Engineer: At the centre of this site is a lysine on a β-strand, with more lysines around it. The target is a coil-containing protein from an unclassified Caudoviricetes phage, and the binder is a nanobody, numbered sequentially.

Target: MNSLKIKTAIRCETCGDKIKRTKTIKVTASSEQEAKTEAANKIQAWKETLKGQDCAFCKRIKKELAE

Starting nanobody: EVQLLESGGGLVQAGDSLRLSCAASGRTYDLFYLGWFRQAPGKEREFVAAILVRVGTPYYADSVKGRFTISRDNAKNTVYLQMNSLKPEDTAIYYCAADDYYSVDGEYGADMFDYWGQGTQVTVSS

Backbone model:
């Protein structure tokens, strides 16, 4: 089982500031071709979860306003 | 954690060459990238060059392609920046930088790198 540490840049949904996001994905496939496909799918799925995210500052402000 | 130590900066004339070195120590096994950024007075830190630590593939900013060469010494965890045909606009503090995450989007901005050296001054007089 192999771990791959990956990063991407996104933009805060509220203020537009650039944000580094990181993740460690695990690749379990035994063949090189299957491993590449598995990694690509997991990278894409992860990038979908990052859409519409706010930076730490904007998240804090929104949380404080909701209280 | 990773420590980075730059050396080789100095004062040179336009057209001269200079070689910078960056020695990495600490937990260097996990590093994906070693590279160089620079910051001129009043400007943001900008990408210069980086190398994939394990395979040696180099990447360059357009402004330095053909003049600068990044290389590595695997035995010493050291990277070099050979700077040829220097211009006054290359005057800056040069920082060694490193990161242990693989970029899935090819982004090499300063905010994408976690480890930094203290910097070495390069001054190119006309």
């Amino acid at each position: 089982m192999n771990s791959l540490k990956i990063k991407t840049a996104i933009r805060c949904e509220t203020c537009g500031d650039k944000i580094k996001r990181t993740k460690t994905i695990k690749v379990t496939a035994s063949s090189e071709q299957e491993a590449k496909t598995e990694a690509a799918n997991k990278i894409q799925a992860w990038k979908e979860t990052l859409k519409g995210q706010d930076c730490a500052f904007c998240k804090r402000i929104k949380k404080e306003l909701a209280e | 954690e990773v420590q980075l130590l730059e050396s080789g900066g100095g004062l040179v004339q336009a057209g001269d060459s200079l070689r910078l070195s960056c020695a990495a120590s600490g937990r260097t096994y996990d590093l994906f990238y070693l590279g160089w950024f620079r910051q001129a007075p009043g400007k943001e830190r900008e990408f210069v060059a980086a190398i994939l630590v394990r395979v040696g593939t180099p990447y360059y900013a357009d402004s330095v392609k053909g003049r600068f060469t990044i290389s590595r010494d695997n035995a010493k965890n050291t990277v070099y920046l050979q700077m040829n045909s220097l211009k006054p606009e290359d005057t800056a503090i040069y920082y060694c930088a490193a990161d242990d995450y693989y970029s899935v989007d090819g982004e090499y901005g300063a905010d994408m790198f976690d480890y930094w050296g203290q910097g070495t001054q390069v001054t190119v007089s006309s």

Analyst: That lysine is the target's K7. The nanobody's CDR3 runs alongside it, pairing backbone to backbone, while acidic side chains reach the target's K5, K7, K18 and K20. All structures and effects on binding here are computed from a model's assessment of the interface, not measured.

Engineer: The starting design is our reference. What does Y101S/D114Q, in CDR3, do?

Analyst: It is predicted to diminish binding sharply. The binder's Y101 lay across the target's K5, I6, K7 and T22, and D114 formed a salt bridge with K20. The variant has no reliable placement, and this step cannot apportion the blame.

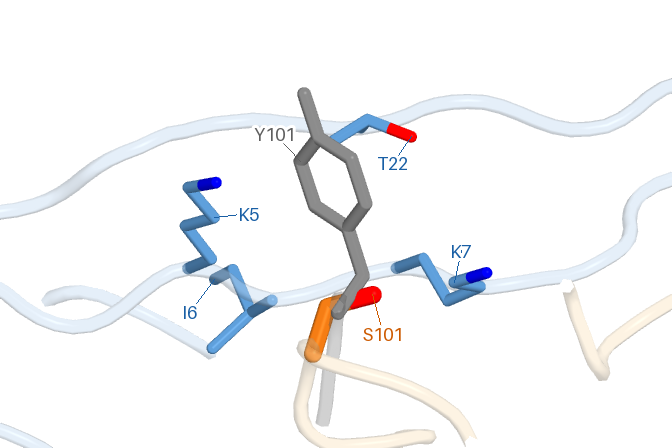
Y101S beside the target's K5, I6, K7 and T22, with the old side chain gray, the new one orange and target residues blue. Only one of the repeated predictions is pictured each time, with dashes for its possible hydrogen bonds; some don't hold up in repeat predictions, and the text doesn't count them.

Engineer: And D100S, in the same loop?

Analyst: That is a better predicted binder and becomes the reference. A salt bridge with the target's K5 gives way to a hydrogen bond. A small polar group apparently suffices, though the contacts don't explain the gain.

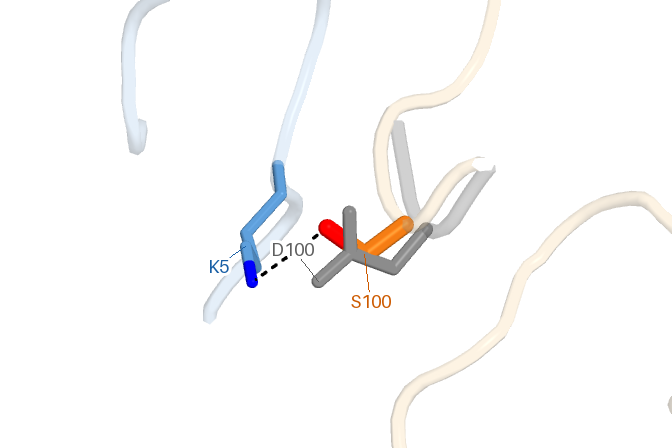
D100S beside the target's K5.

Engineer: What about adding D99S/E107D, both in CDR3?

Analyst: The pair is predicted to diminish binding, so it is dropped. D99 bridged the target's K7 and K20, whereas serine makes no lasting contact. The shorter acid at 107 still pairs with the target's K18 but leaves A9. Either loss could matter.

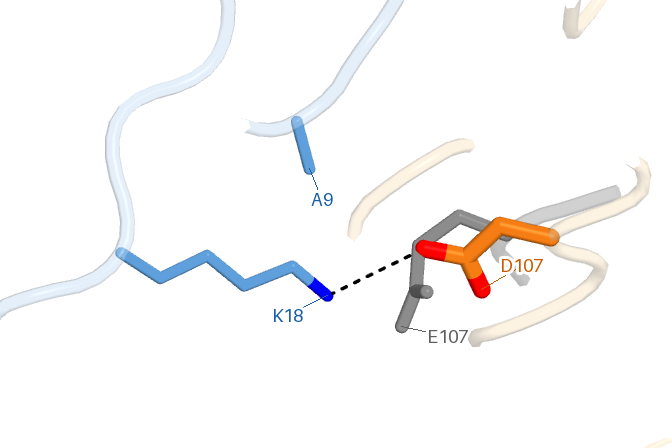
E107D with the target's A9 and K18.

Engineer: Next is L34M/S103L, in CDR1 and CDR3 respectively.

Analyst: Together they are predicted to boost binding, and both join the reference. Position 34 has no stable target contact either way. Leucine at 103 rests against the target's K7 as serine did, perhaps covering more of its hydrocarbon stem. The binder's Y102 gains the target's L4, I6 and I43, while D99 loses its bridge to K20 and S100 its hydrogen bond to K5. Neither substitution can take sole credit.

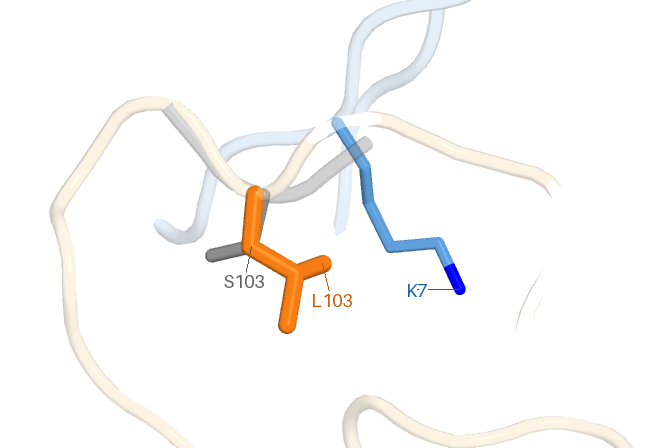
S103L against the target's K7.

Engineer: How does S100V compare?

Analyst: Predicted binding is essentially unchanged, so serine stays. Both side chains only graze the target's K5, which probably leaves little to gain or lose.

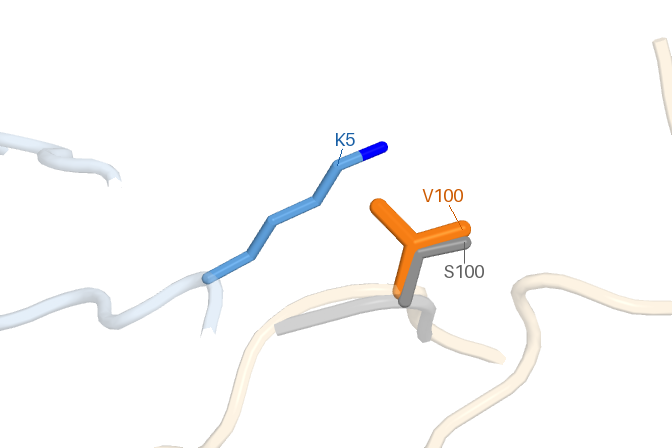
S100V near the target's K5.

Engineer: And V104A, in the middle of CDR3?

Analyst: This one is a poorer predicted binder, and valine stays. Valine nestles among the target's I6, T8 and helix residue I43. Alanine keeps the backbone pairing with K7 and adds a backbone hydrogen bond to K47, but seems too small to fill that largely nonpolar patch.

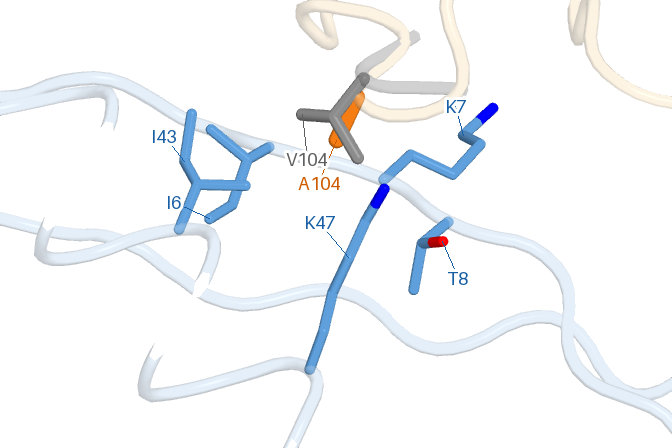
V104A among the target's I6, K7, T8, I43 and K47.

Engineer: What happens with Y101T?

Analyst: It is predicted to diminish binding greatly and is discarded. Tyrosine's contacts with the target's K5, I6, K7 and T22 give way to an uncertain pose. A broad ring can lie along lysine stems, which threonine is probably too short to cover.

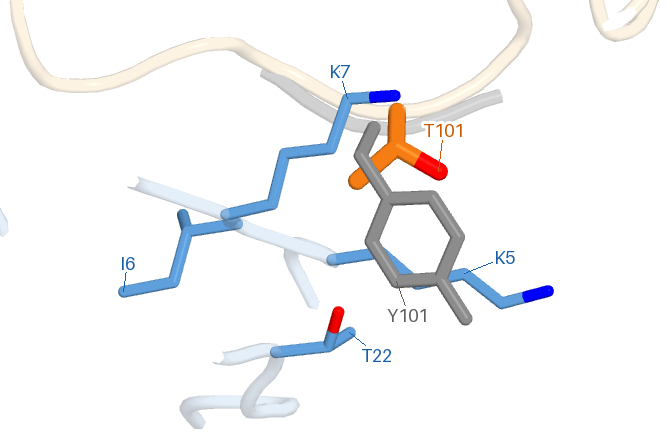
Y101T with the target's K5, I6, K7 and T22.

Engineer: Take D105V/D111Y, further along CDR3.

Analyst: That makes a much poorer predicted binder, so the reference stands. D105 hydrogen-bonded to the target's T8 and the backbone of A9, and bridged to K47, while D111 paired with the target's K18. With both charges gone, no dependable pose emerges, and their effects can't be separated.

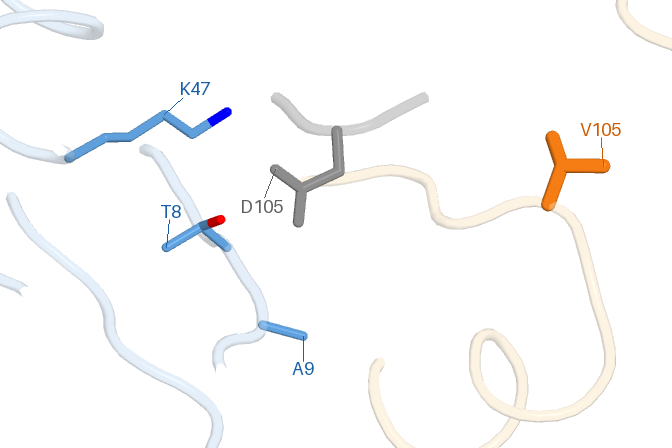
D105V, laid onto the earlier design's pose, with the target's T8, A9 and K47.

Engineer: How does Y101Q fare?

Analyst: It too is a far poorer predicted binder and is set aside. Glutamine reaches the target's K5, K7 and T22 but misses I6, and the binder's D105 loses its packing against T8 and its bond to A9. Length apparently cannot replace the ring.

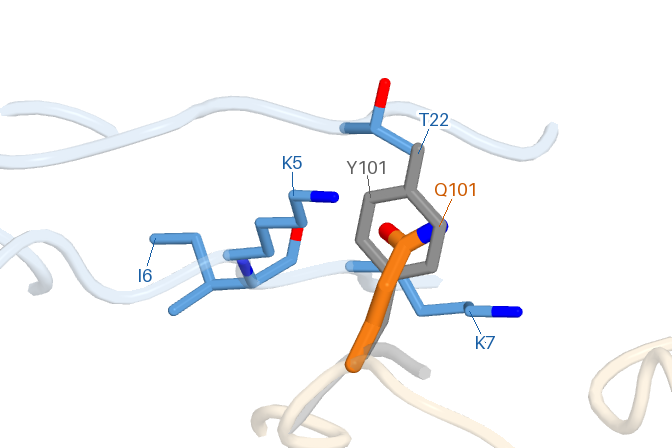
Y101Q beside the target's K5, I6, K7 and T22.

Engineer: And D99G?

Analyst: Predicted binding is strongly diminished, so aspartate stays. Its salt bridge to the target's K7 disappears, and glycine holds no contact in its place. Since serine also lost contact here, the charge likely matters, although glycine may loosen the loop as well.

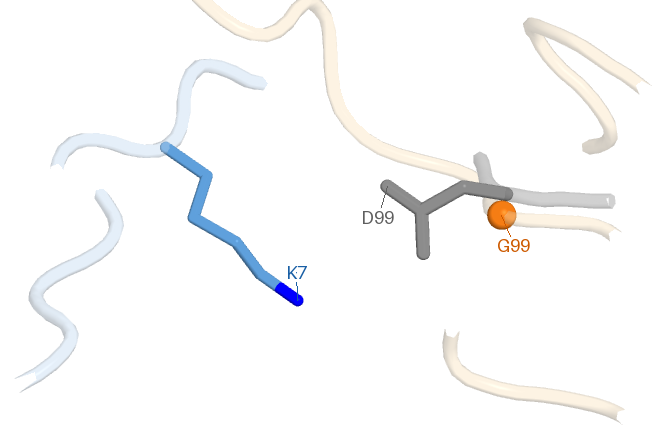
D99G near the target's K7.

Engineer: What does D105L do?

Analyst: It is predicted to diminish binding severely and isn't kept. Leucine resembles aspartate in shape, but its side chain can neither hydrogen-bond to the target's T8 and A9 nor pair with K47. That may be why the complex no longer settles into a credible arrangement.

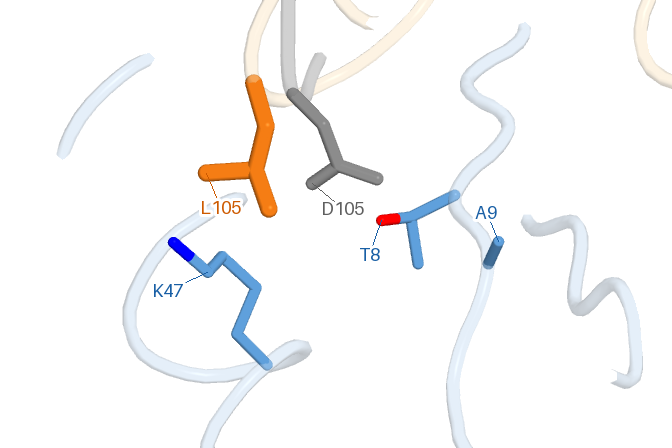
D105L with the target's T8, A9 and K47.

Engineer: Suppose the two positions change together, as Y101N/D105L.

Analyst: The result is a much poorer predicted binder, also dropped. It gives up both the ring over the target's strand and the polar bonds to T8, A9 and K47, leaving the pose unresolved. D105L alone already does that, so we learn little about asparagine.

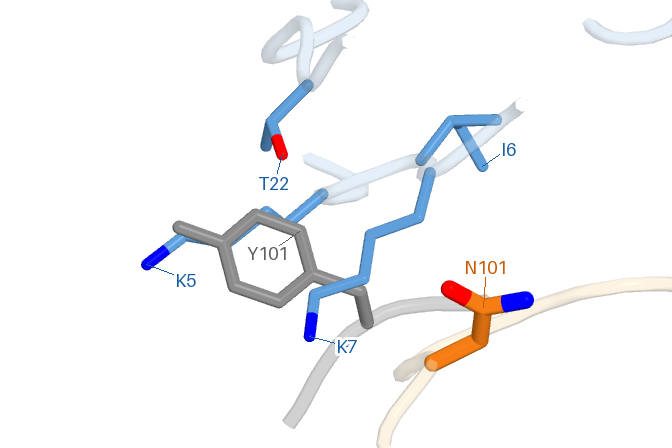
Y101N with the target's K5, I6, K7 and T22.

Engineer: What about D114N, near the end of CDR3?

Analyst: Predicted binding stays about level, and the reference is kept. In the reference, D114 pairs with the target's K7, and asparagine makes no persistent contact. That bridge seems dispensable, perhaps because the binder's D99 also serves K7.

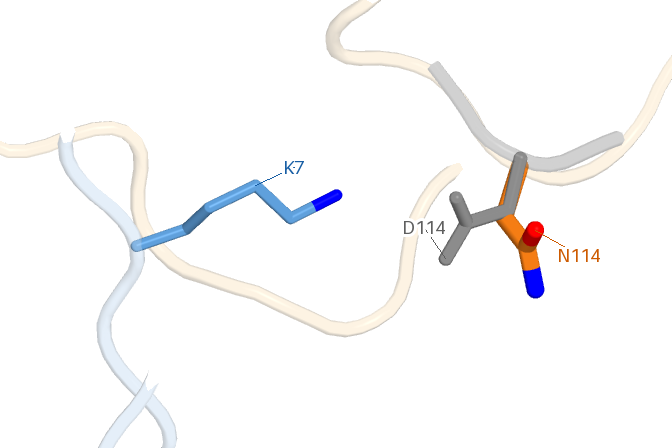
D114N near the target's K7.

Engineer: And L103Y?

Analyst: Tyrosine there is predicted to diminish binding heavily, so leucine stays. The side chain leaves the target's K7 for T8, while the binder's D111 loses packing against K18 and M112 against T8. The ring may be too bulky for a spot that accepts serine and leucine.

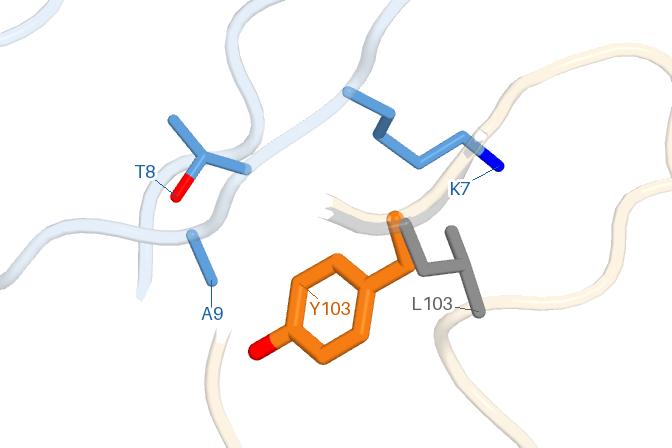
L103Y with the target's K7, T8 and A9.

Engineer: How does D105S come out?

Analyst: It is a far poorer predicted binder and is not adopted. Aspartate's links to the target's T8, A9 and K47 are replaced by no trustworthy pose. Serine is polar but short and neutral, so together with leucine it suggests that the carboxylate itself is needed.

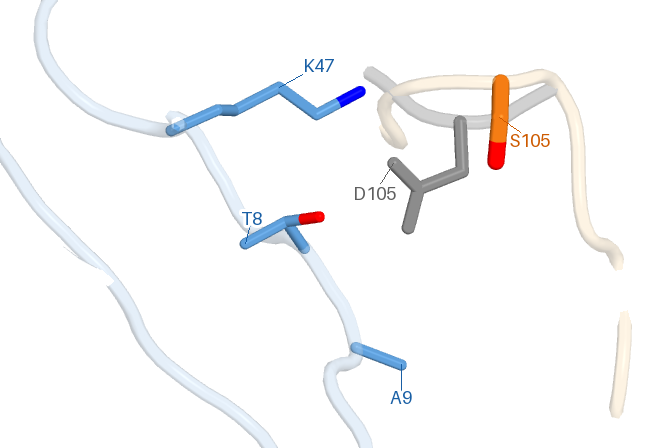
D105S, laid onto the earlier design's pose, with the target's T8, A9 and K47.

Engineer: And D114L?

Analyst: It is predicted to diminish binding markedly, so the reference holds. The bridge to the target's K7 goes, and the nanobody's placement becomes doubtful. Asparagine lost that bridge without penalty, so the contacts don't explain this. A greasy side chain may suit the charged surroundings or the loop's shape badly.

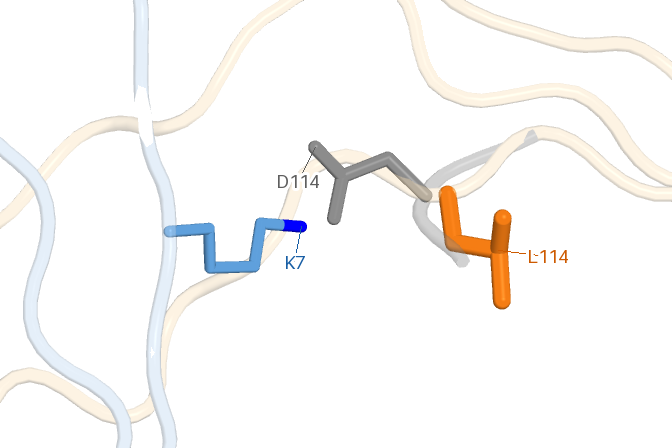
D114L near the target's K7.

Engineer: Which design is best overall?

Analyst: The one carrying L34M/D100S/S103L. It is a far better predicted binder than the start, although its modelled interface is only moderately confident.

Its sequence: EVQLLESGGGLVQAGDSLRLSCAASGRTYDLFYMGWFRQAPGKEREFVAAILVRVGTPYYADSVKGRFTISRDNAKNTVYLQMNSLKPEDTAIYYCAADSYYLVDGEYGADMFDYWGQGTQVTVSS

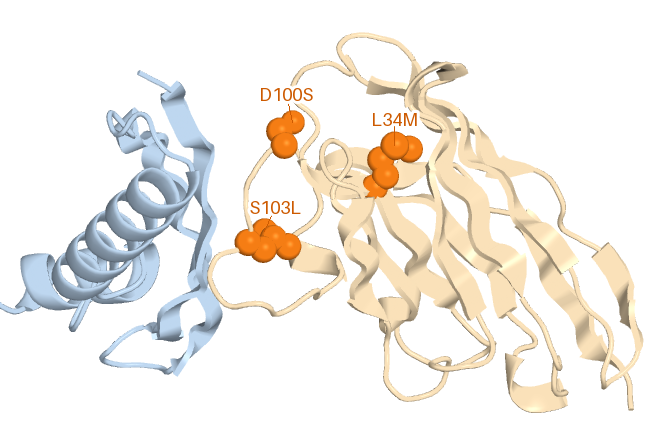
The whole final complex, target pale blue and nanobody pale orange, with side chains that differ from the start as orange spheres.

Engineer: So what does this target want from a binder?

Analyst: The predictions favor a CDR3 that pairs with the target's strand through the backbone of the binder's Y102 and V104. They favor a broad aromatic ring at 101 over the lysine stems, valine's bulk at 104 against the target's I6 and I43, and aspartate at 99 for K7 and at 105 for T8, A9 and K47. Leucine suits 103, though it arrived together with M34. The binder's D111 and M112 extend the interface to the target's K18 and K20, but neither is tested alone.

Not every lysine needs an acid, since serine or valine serves at 100 and asparagine at 114. The predictions argue against shrinking 101 or 104, removing the charge at 99 or 105, and placing tyrosine at 103 or leucine at 114.